Scientist: The surface this binder covers, on a bacterial BFN domain-containing protein, combines a greasy helical stretch near the C-terminus with acidic patches and a few strands.

The target is: MIPVLIAGLAVDTRSQPVVILKPLDDEVGRGRILPIWIGGLEAAAIVAGLNEVSPPRPLTLDLMRDVIQSLDAEVERIEVTRLEEGTFFAEITLDTPGGERVLDARPSDAIGLSLRTGTTIWVAEEVLDRAGIVMEQDVDEEAEVAAFSEFLEHVDPEDFQG

The starting binder, with three helices, is: RSRRRRLFRRLIRLAIRYIRVLFRRAERDPGLWEEFRRELEAVSDYVELAFRLYLRGAGRDPAERRFAEEQYEVFMDVVEELLERAR

Predicted complex (target, then binder):
């Protein structure tokens, strides 16, 4: 299992939304990204999560998070586990008072939920191997060094404690 | 909660990228290996401090602790890889 970030949303040549997952460590991912085609409503939910929008009334995924919390449960893991005949499958693992629960989910819903819970998304290596796309990227070493230095200059270690 | 997670995840991502840049530079210029080792230690010390502070804020919250431990392990796996390759 490889930890990934949501790199963003794009549209293909037919204006269909695509969510882009990118490995946390580019070298472990061997420079690959994972494109997952999703629906328009699902894309809107992911956009809302990326922008941390707090609507006056909870959207479906916000309500789902609230229901999970109201039952004293937590979203433990989110995994994109397999690709079968062009369909991606995800699992949501809950840590509940009654024990661990594993739910089957569309990747779009699991990803949208992850944005509301802060849960790390994992991708099976075989999914990345089969559906991943090598993205040629020029590494700007000076920019990467500067990004880390700037982060350290503007972050107080106490911010990690809360 | 999610704000702290994003901050820690960003630290881990940037720290990994930084130490991999330093490693690649040392591969190209062997005179940089001593500097690489000092910087790797300094970065690792900072990440460990951030991890300890995160755990303090998490208290006994198992989801928060699991998140931080997973992120820290990803970073430490890279550190271990780079140290082995630097031999």
């Amino acid at each position: 299992m490889i930890p990934v970030l949501i790199a963003g949303l794009a549209v293909d040549t037919r204006s269909q939304p695509v969510v882009i997952l990118k490995p946390l460590d580019d070298e472990v991912g061997r420079g690959r990204i994972l494109p997952i085609w999703i629906g328009g409503l699902e894309a809107a939910a992911i956009v809302a999560g990326l922008n941390e929008v707090s609507p006056p009334r909870p959207l479906t995924l916000d309500l789902m998070r609230d229901v999970i919390q109201s039952l004293d449960a937590e979203v433990e893991r989110i995994e994109v586990t397999r690709l079968e005949e062009g369909t991606f499958f995800a699992e949501i693992t809950l840590d509940t008072p009654g024990g661990e629960r594993v739910l089957d989910a569309r990747p779009s819903d699991a990803i949208g939920l992850s944005l509301r819970t802060g849960t790390t998304i994992w991708v099976a290596e075989e999914v990345l191997d089969r559906a991943g796309i090598v993205m040629e990227q020029d590494v700007d070493e000076e920019a990467e060094v500067a990004a880390f230095s700037e982060f350290l200059e503007h972050v107080d270690p106490e911010d990690f404690q809360g | 909660r999610s704000r702290r997670r994003r901050l820690f995840r960003r630290l881990i991502r940037l720290a990994i990228r930084y130490i991999r840049v330093l490693f690649r530079r040392a591969e190209r210029d062997p005179g940089l290996w001593e500097e690489f080792r000092r910087e790797l230690e300094a970065v690792s010390d900072y990440v460990e401090l951030a991890f300890r502070l995160y755990l303090r804020g998490a208290g006994r919250d198992p989801a928060e602790r699991r998140f931080a431990e997973e992120q820290y392990e990803v970073f430490m796996d890279v550190v271990e890889e780079l140290l082995e390759r630097a031999r």

Colleague: Nothing here is measured: structures and outcomes alike come from computational prediction. Each variant is built on the best binder so far, the working design, and compared with it.

Scientist: How does P62R, in the binder's third helix, fare?

Colleague: Better, by prediction, so it enters the working design. Proline has no steady contact, whereas arginine forms a salt bridge with target D95, a plausible source of the gain.

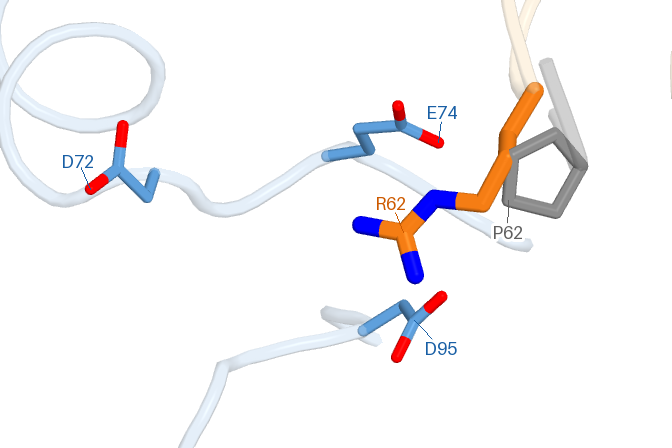
P62R near target D72, E74 and D95, with the old side chain gray, the new one orange and target residues blue. Here and below, any dashes link polar atoms that lie close in one sampled model; some don't hold up in repeat predictions, and the text doesn't count them.

Scientist: Is R20K, in the first helix, expected to keep, gain or lose binding?

Colleague: To lose a great deal, so it is dropped. Lysine retains the salt bridges to target D25 and E27, though it and binder I16 stop packing against D25. These changes hardly explain so large a loss.

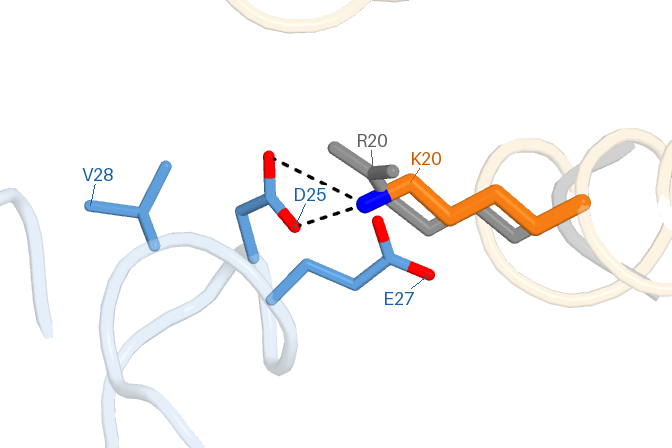
R20K with target D25, E27 and V28.

Scientist: True or false: R6Y, L11N and R24A, all in that helix, boost affinity.

Colleague: False; predicted affinity plunges, and we discard them. The variant cannot be placed reliably on the target. Previously, R6 pairs with target E52, L11 lies against target F151 and F160, and R24 bridges target E27 and E141. Any of those losses could matter.

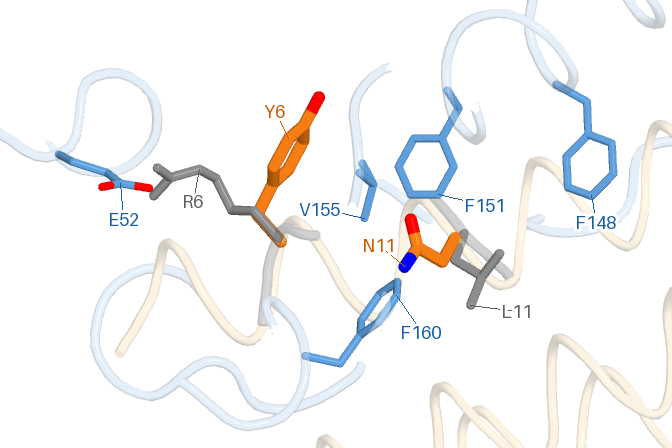
L11N and R6Y laid onto the earlier pose, with target E52, F148, F151, V155 and F160.

Scientist: Are Y46W and Y54F in the second helix, plus A63V in the third, deleterious?

Colleague: No, they are predicted to help, and all carry forward. Tryptophan keeps tyrosine's contacts with target L152, P157 and F160 and adds V155 and D156. F54 settles against target F160, which tyrosine only grazes, and V63 trades a backbone hydrogen bond with target E74 for packing. Fuller nonpolar coverage may be responsible, but the credit is shared.

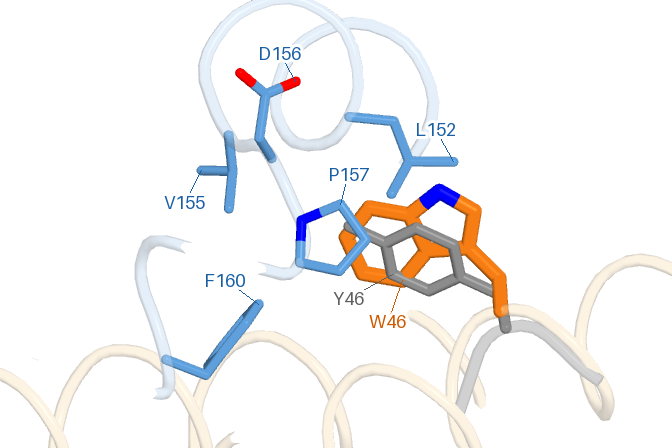
Y46W with target L152, V155, D156, P157 and F160.

Scientist: Do S2V, near the N-terminus, and the second-helix mutations V43T and L53N weaken the hold?

Colleague: No, the modelled hold is firmer, and we keep them. Position 2 exchanges a hydrogen bond with target E52 for packing against T117. T43 touches target F148, as valine does. N53 gives up target E158 but hydrogen-bonds to the backbone of P157, which leucine's side chain cannot do.

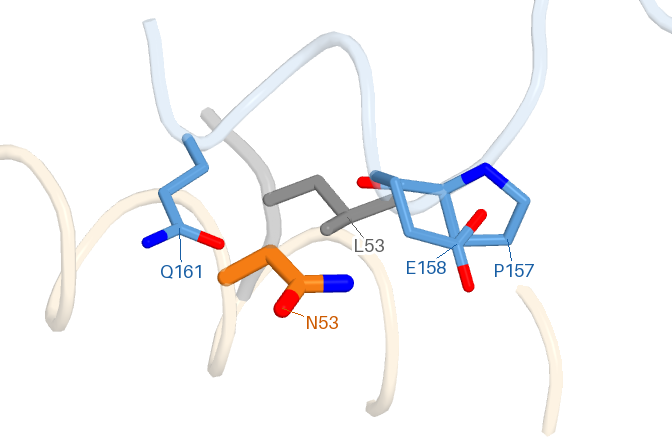
L53N with target P157, E158 and Q161.

Scientist: Up, down or flat: how do Y18F, R28Q and F54H affect binding?

Colleague: Down, in the prediction, so they are left out. In the first helix, F18 preserves contact with target V145 and F148, but Q28 loses the salt bridge to E141. H54 merely brushes target F160. Those two losses are the likelier causes, though neither is isolated.

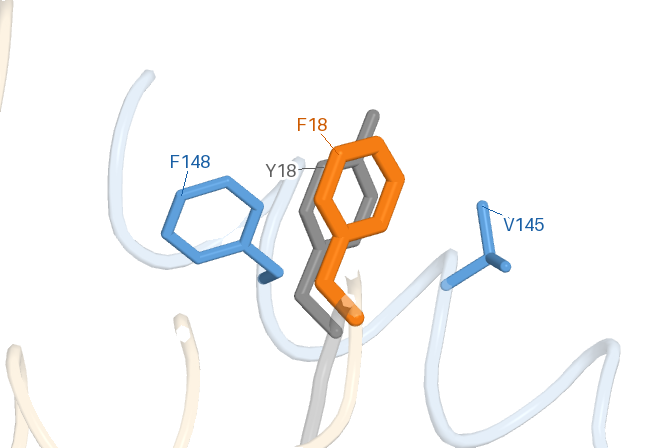
Y18F with target V145 and F148.

Scientist: How does a variant with R10M, A50G and V63A, one in each helix, compare?

Colleague: It is predicted to do worse and is set aside. M10 still meets target F151. Glycine nearly loses alanine's contact with target P157 and F160, while A63 keeps target E74 but no longer reaches E76 or D95. The smaller side chains probably leave gaps.

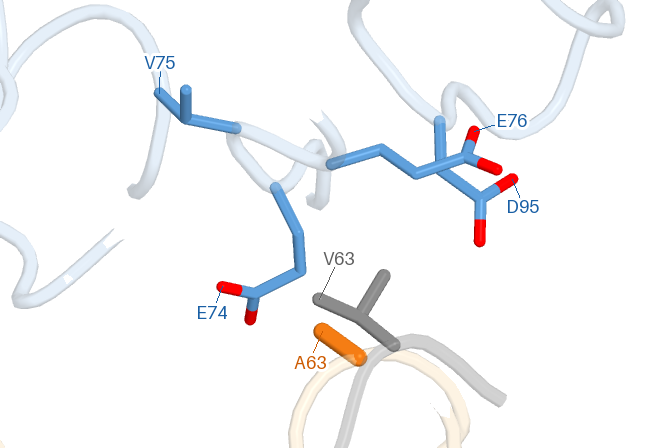
V63A with target E74, V75, E76 and D95.

Scientist: What is expected of R13E, in the first helix?

Colleague: A gain in binding, so it joins the working design. Both side chains rest against target L5 and L24, but arginine also puts a positive charge near target K22. Glutamate presumably relieves that repulsion, although no new salt bridge appears.

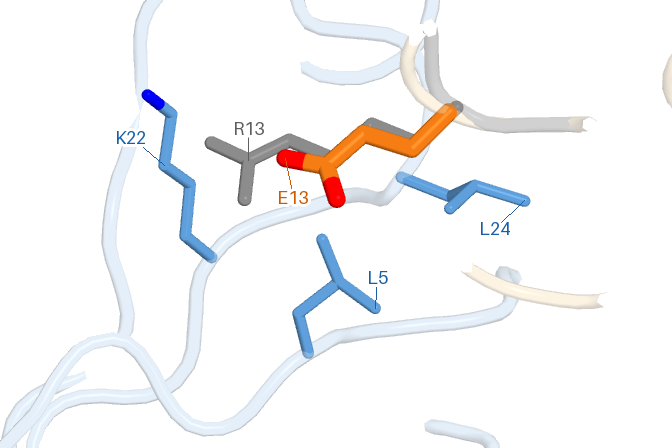
R13E with target L5, K22 and L24.

Scientist: True or false: V21H, further along that helix, raises affinity.

Colleague: False; computed affinity falls sharply, so valine stays. Valine nestles against target E141 and E144, while histidine touches E141 and V145. The larger, more polar ring may fit poorly, but the contacts leave the size of the drop unexplained.

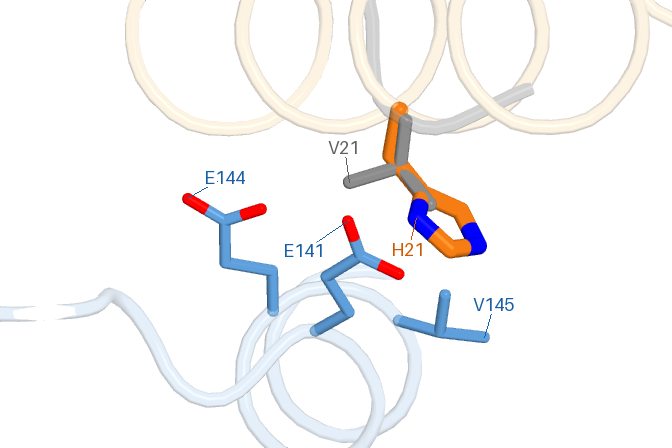
V21H with target E141, E144 and V145.

Scientist: Are R9L, L49E and Q71L, again one per helix, harmful?

Colleague: No, they are predicted to be advantageous, and we adopt them. L9 gives up hydrogen bonds to target G118 and T120, keeps L5 and adds L24, a good match for leucine. E49 stays against target P157 despite nearing the like-charged E158. L71 loses its hydrogen bond to target T120 and makes only glancing contact. The leucine patch may outweigh these costs.

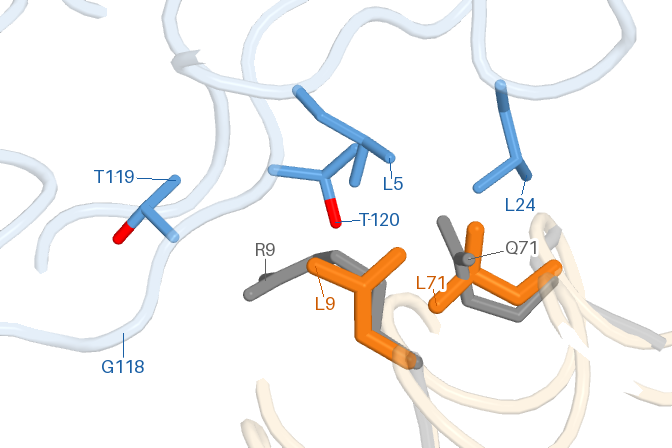
R9L and Q71L with target L5, L24, G118, T119 and T120.

Scientist: Does R20K loosen the hold of this working design?

Colleague: No, the predicted hold is about the same, and arginine stays. Lysine now bridges target D25 and D26 instead of D25 and E27. Given the earlier large loss, its effect seems to depend on the surrounding design.

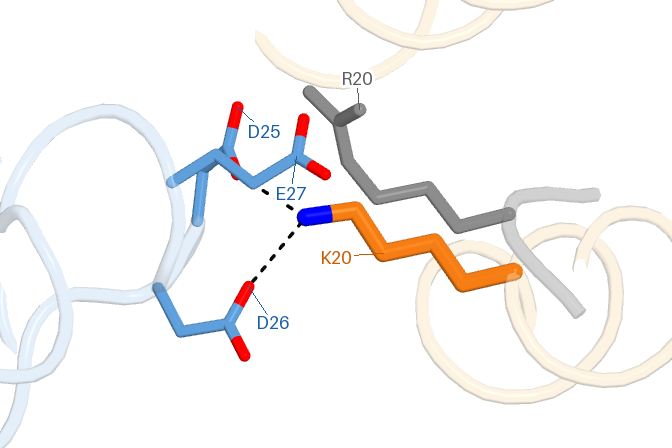
R20K with target D25, D26 and E27.

Scientist: Up, down or flat for R1Q at the N-terminus, with L9M and R25Q in the first helix?

Colleague: Flat, as modelled, so none is kept. Q1 loses the salt bridge to target E74, M9 keeps target L5 but swaps L24 for T120, and Q25 replaces a salt bridge to target E141 with a hydrogen bond. These positions appear tolerant, unless the effects cancel.

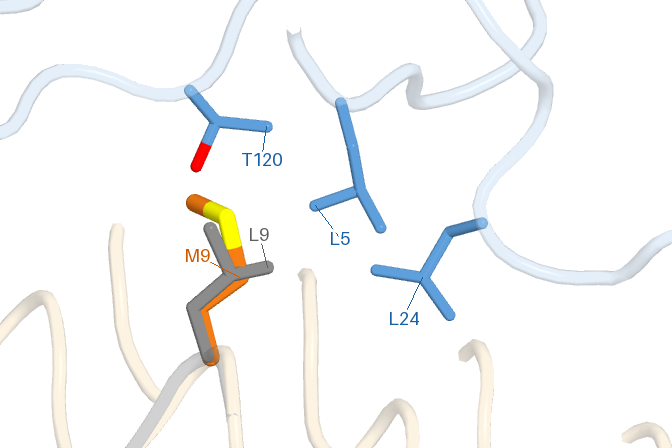
L9M with target L5, L24 and T120.

Scientist: How do R10M, R20F and W46N fare together?

Colleague: Far worse, by prediction, and they are rejected. No dependable bound arrangement emerges. In the working design, R10 touches target F151, R20 pairs with target D25 and E27, and W46 spans the target patch from L152 to F160. Losing both the charge and the broad ring could explain it.

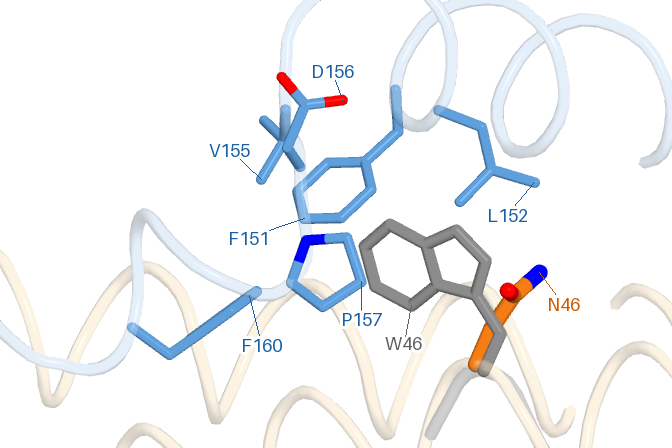
W46N laid onto the earlier pose, with target F151, L152, V155, D156, P157 and F160.

Scientist: Would R1K, G57S and R66A keep, gain or lose binding?

Colleague: They are expected to keep it, and the working design stands. K1 preserves the bridge to target E74. In the second helix, S57 adds a hydrogen bond to the backbone of target Q161. In the third, A66 loses a bridge to target E76 but also an unfavorable approach to R77. These may offset each other.

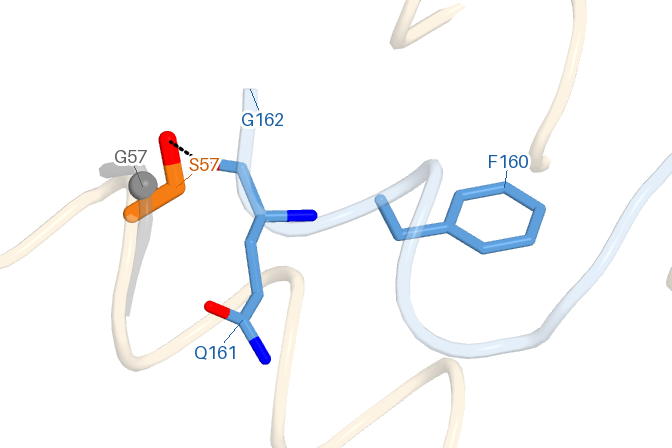
G57S with target F160, Q161 and G162.

Scientist: True or false: R1E, V2E and E70D boost affinity.

Colleague: False; predicted affinity stays level, so we pass them over. E1 loses the bridge to target E74, while E2 still touches target T117. In the third helix, D70 retains glutamate's contacts with target R77 and W122. The binder's tip seems indifferent to charge.

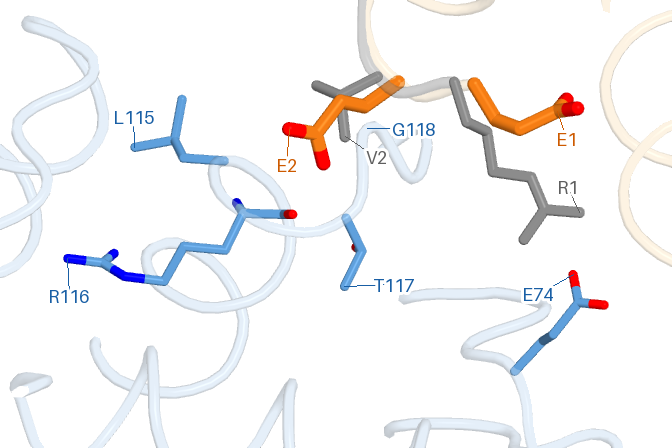
V2E and R1E with target E74, L115, R116, T117 and G118.

Scientist: Is R17N, in the first helix, deleterious?

Colleague: No, it is predicted to be neutral, and we leave it out. Asparagine keeps the contact with target E144 and removes a positive charge near target K22. Easing that apparent repulsion brings no benefit here, and the contacts do not say why.

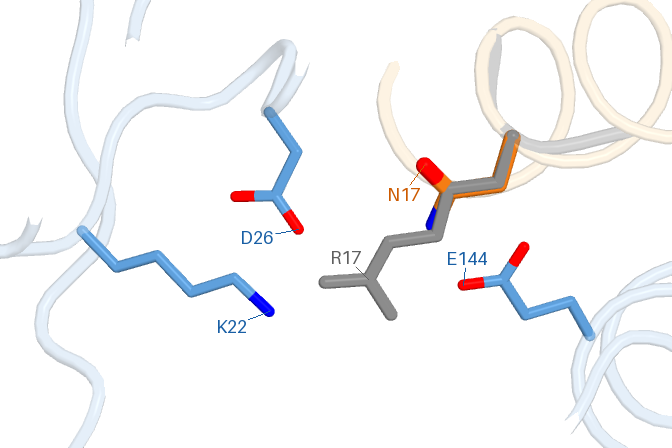
R17N with target K22, D26 and E144.

Scientist: Do L11N, Y18F and the third-helix mutation F67E reduce the hold?

Colleague: Yes, the predicted hold drops steeply, so they go. The variant's position on the target is uncertain. Beforehand, L11 sits against target F151 and F160, Y18 meets V145 and F148, and F67 only skims G118 and T120. Both L11N variants collapse, suggesting that a polar amide suits those rings poorly, though it is never tested alone.

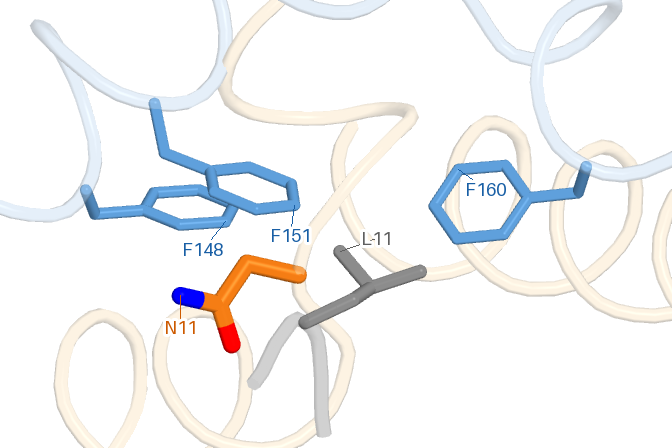
L11N laid onto the earlier pose, with target F148, F151 and F160.

Scientist: Up, down or flat for R6Y, E49V and A50V?

Colleague: Down, by prediction, and they are not retained. Tyrosine loses arginine's salt bridge to target E52 and its hydrogen bond to the backbone of L115. V49 and V50 preserve their predecessors' packing around target P157, but binder L7 slips off target F151 and V155. Losing R6 or crowding position 50 could be responsible.

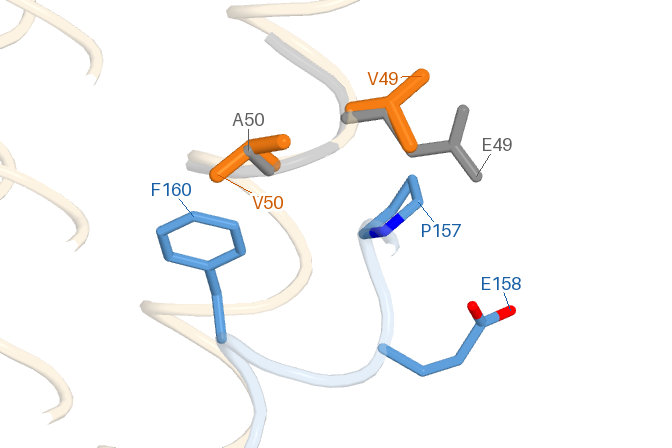
A50V and E49V with target P157, E158 and F160.

Scientist: Which design comes out best, and what does this target want?

Colleague: The one completed by R9L, L49E and Q71L, predicted to bind far better than the start, with a confidently modelled interface. It also carries S2V, R13E, V43T, Y46W, L53N, Y54F, P62R and A63V.

Its sequence is: RVRRRRLFLRLIELAIRYIRVLFRRAERDPGLWEEFRRELEATSDWVEEAFRNFLRGAGRDRVERRFAEELYEVFMDVVEELLERAR

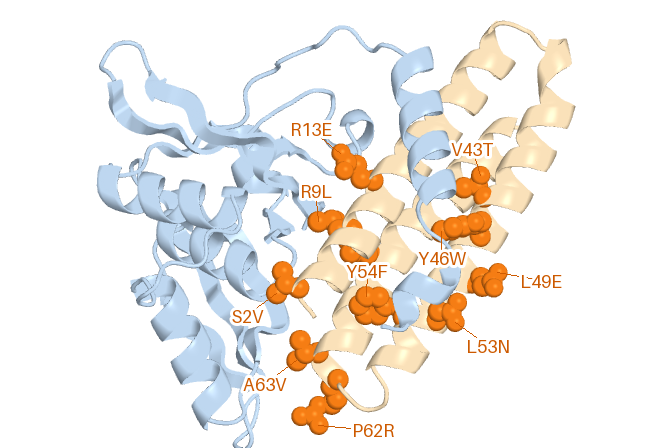
The final complex, with the target pale blue, the binder pale orange and side chains that differ from the start as orange spheres.

Colleague: The predictions favor nonpolar coverage of target F148, F151, P157 and F160, supplied by binder L7, L11, L14, W46, A50 and F54, with N53 hydrogen-bonding at the edge. Leucine at binder position 9 suits target L5 and L24, and valine at 63 reaches the neighboring acidic patch.

They also favor arginines facing the target's acids: binder R6 at E52, R20 at D25 and E27, R24 and R28 at E141, and R62 at D95. Near target K22, binder position 13 prefers glutamate to arginine, while binder positions 1, 2 and 17 look forgiving.

Avoid histidine at binder position 21, and be wary of lysine at 20. Polar replacements at 11, 46 or 54, glycine at 50 and tyrosine at 6 also look unfavorable, though that evidence comes only from combined mutations.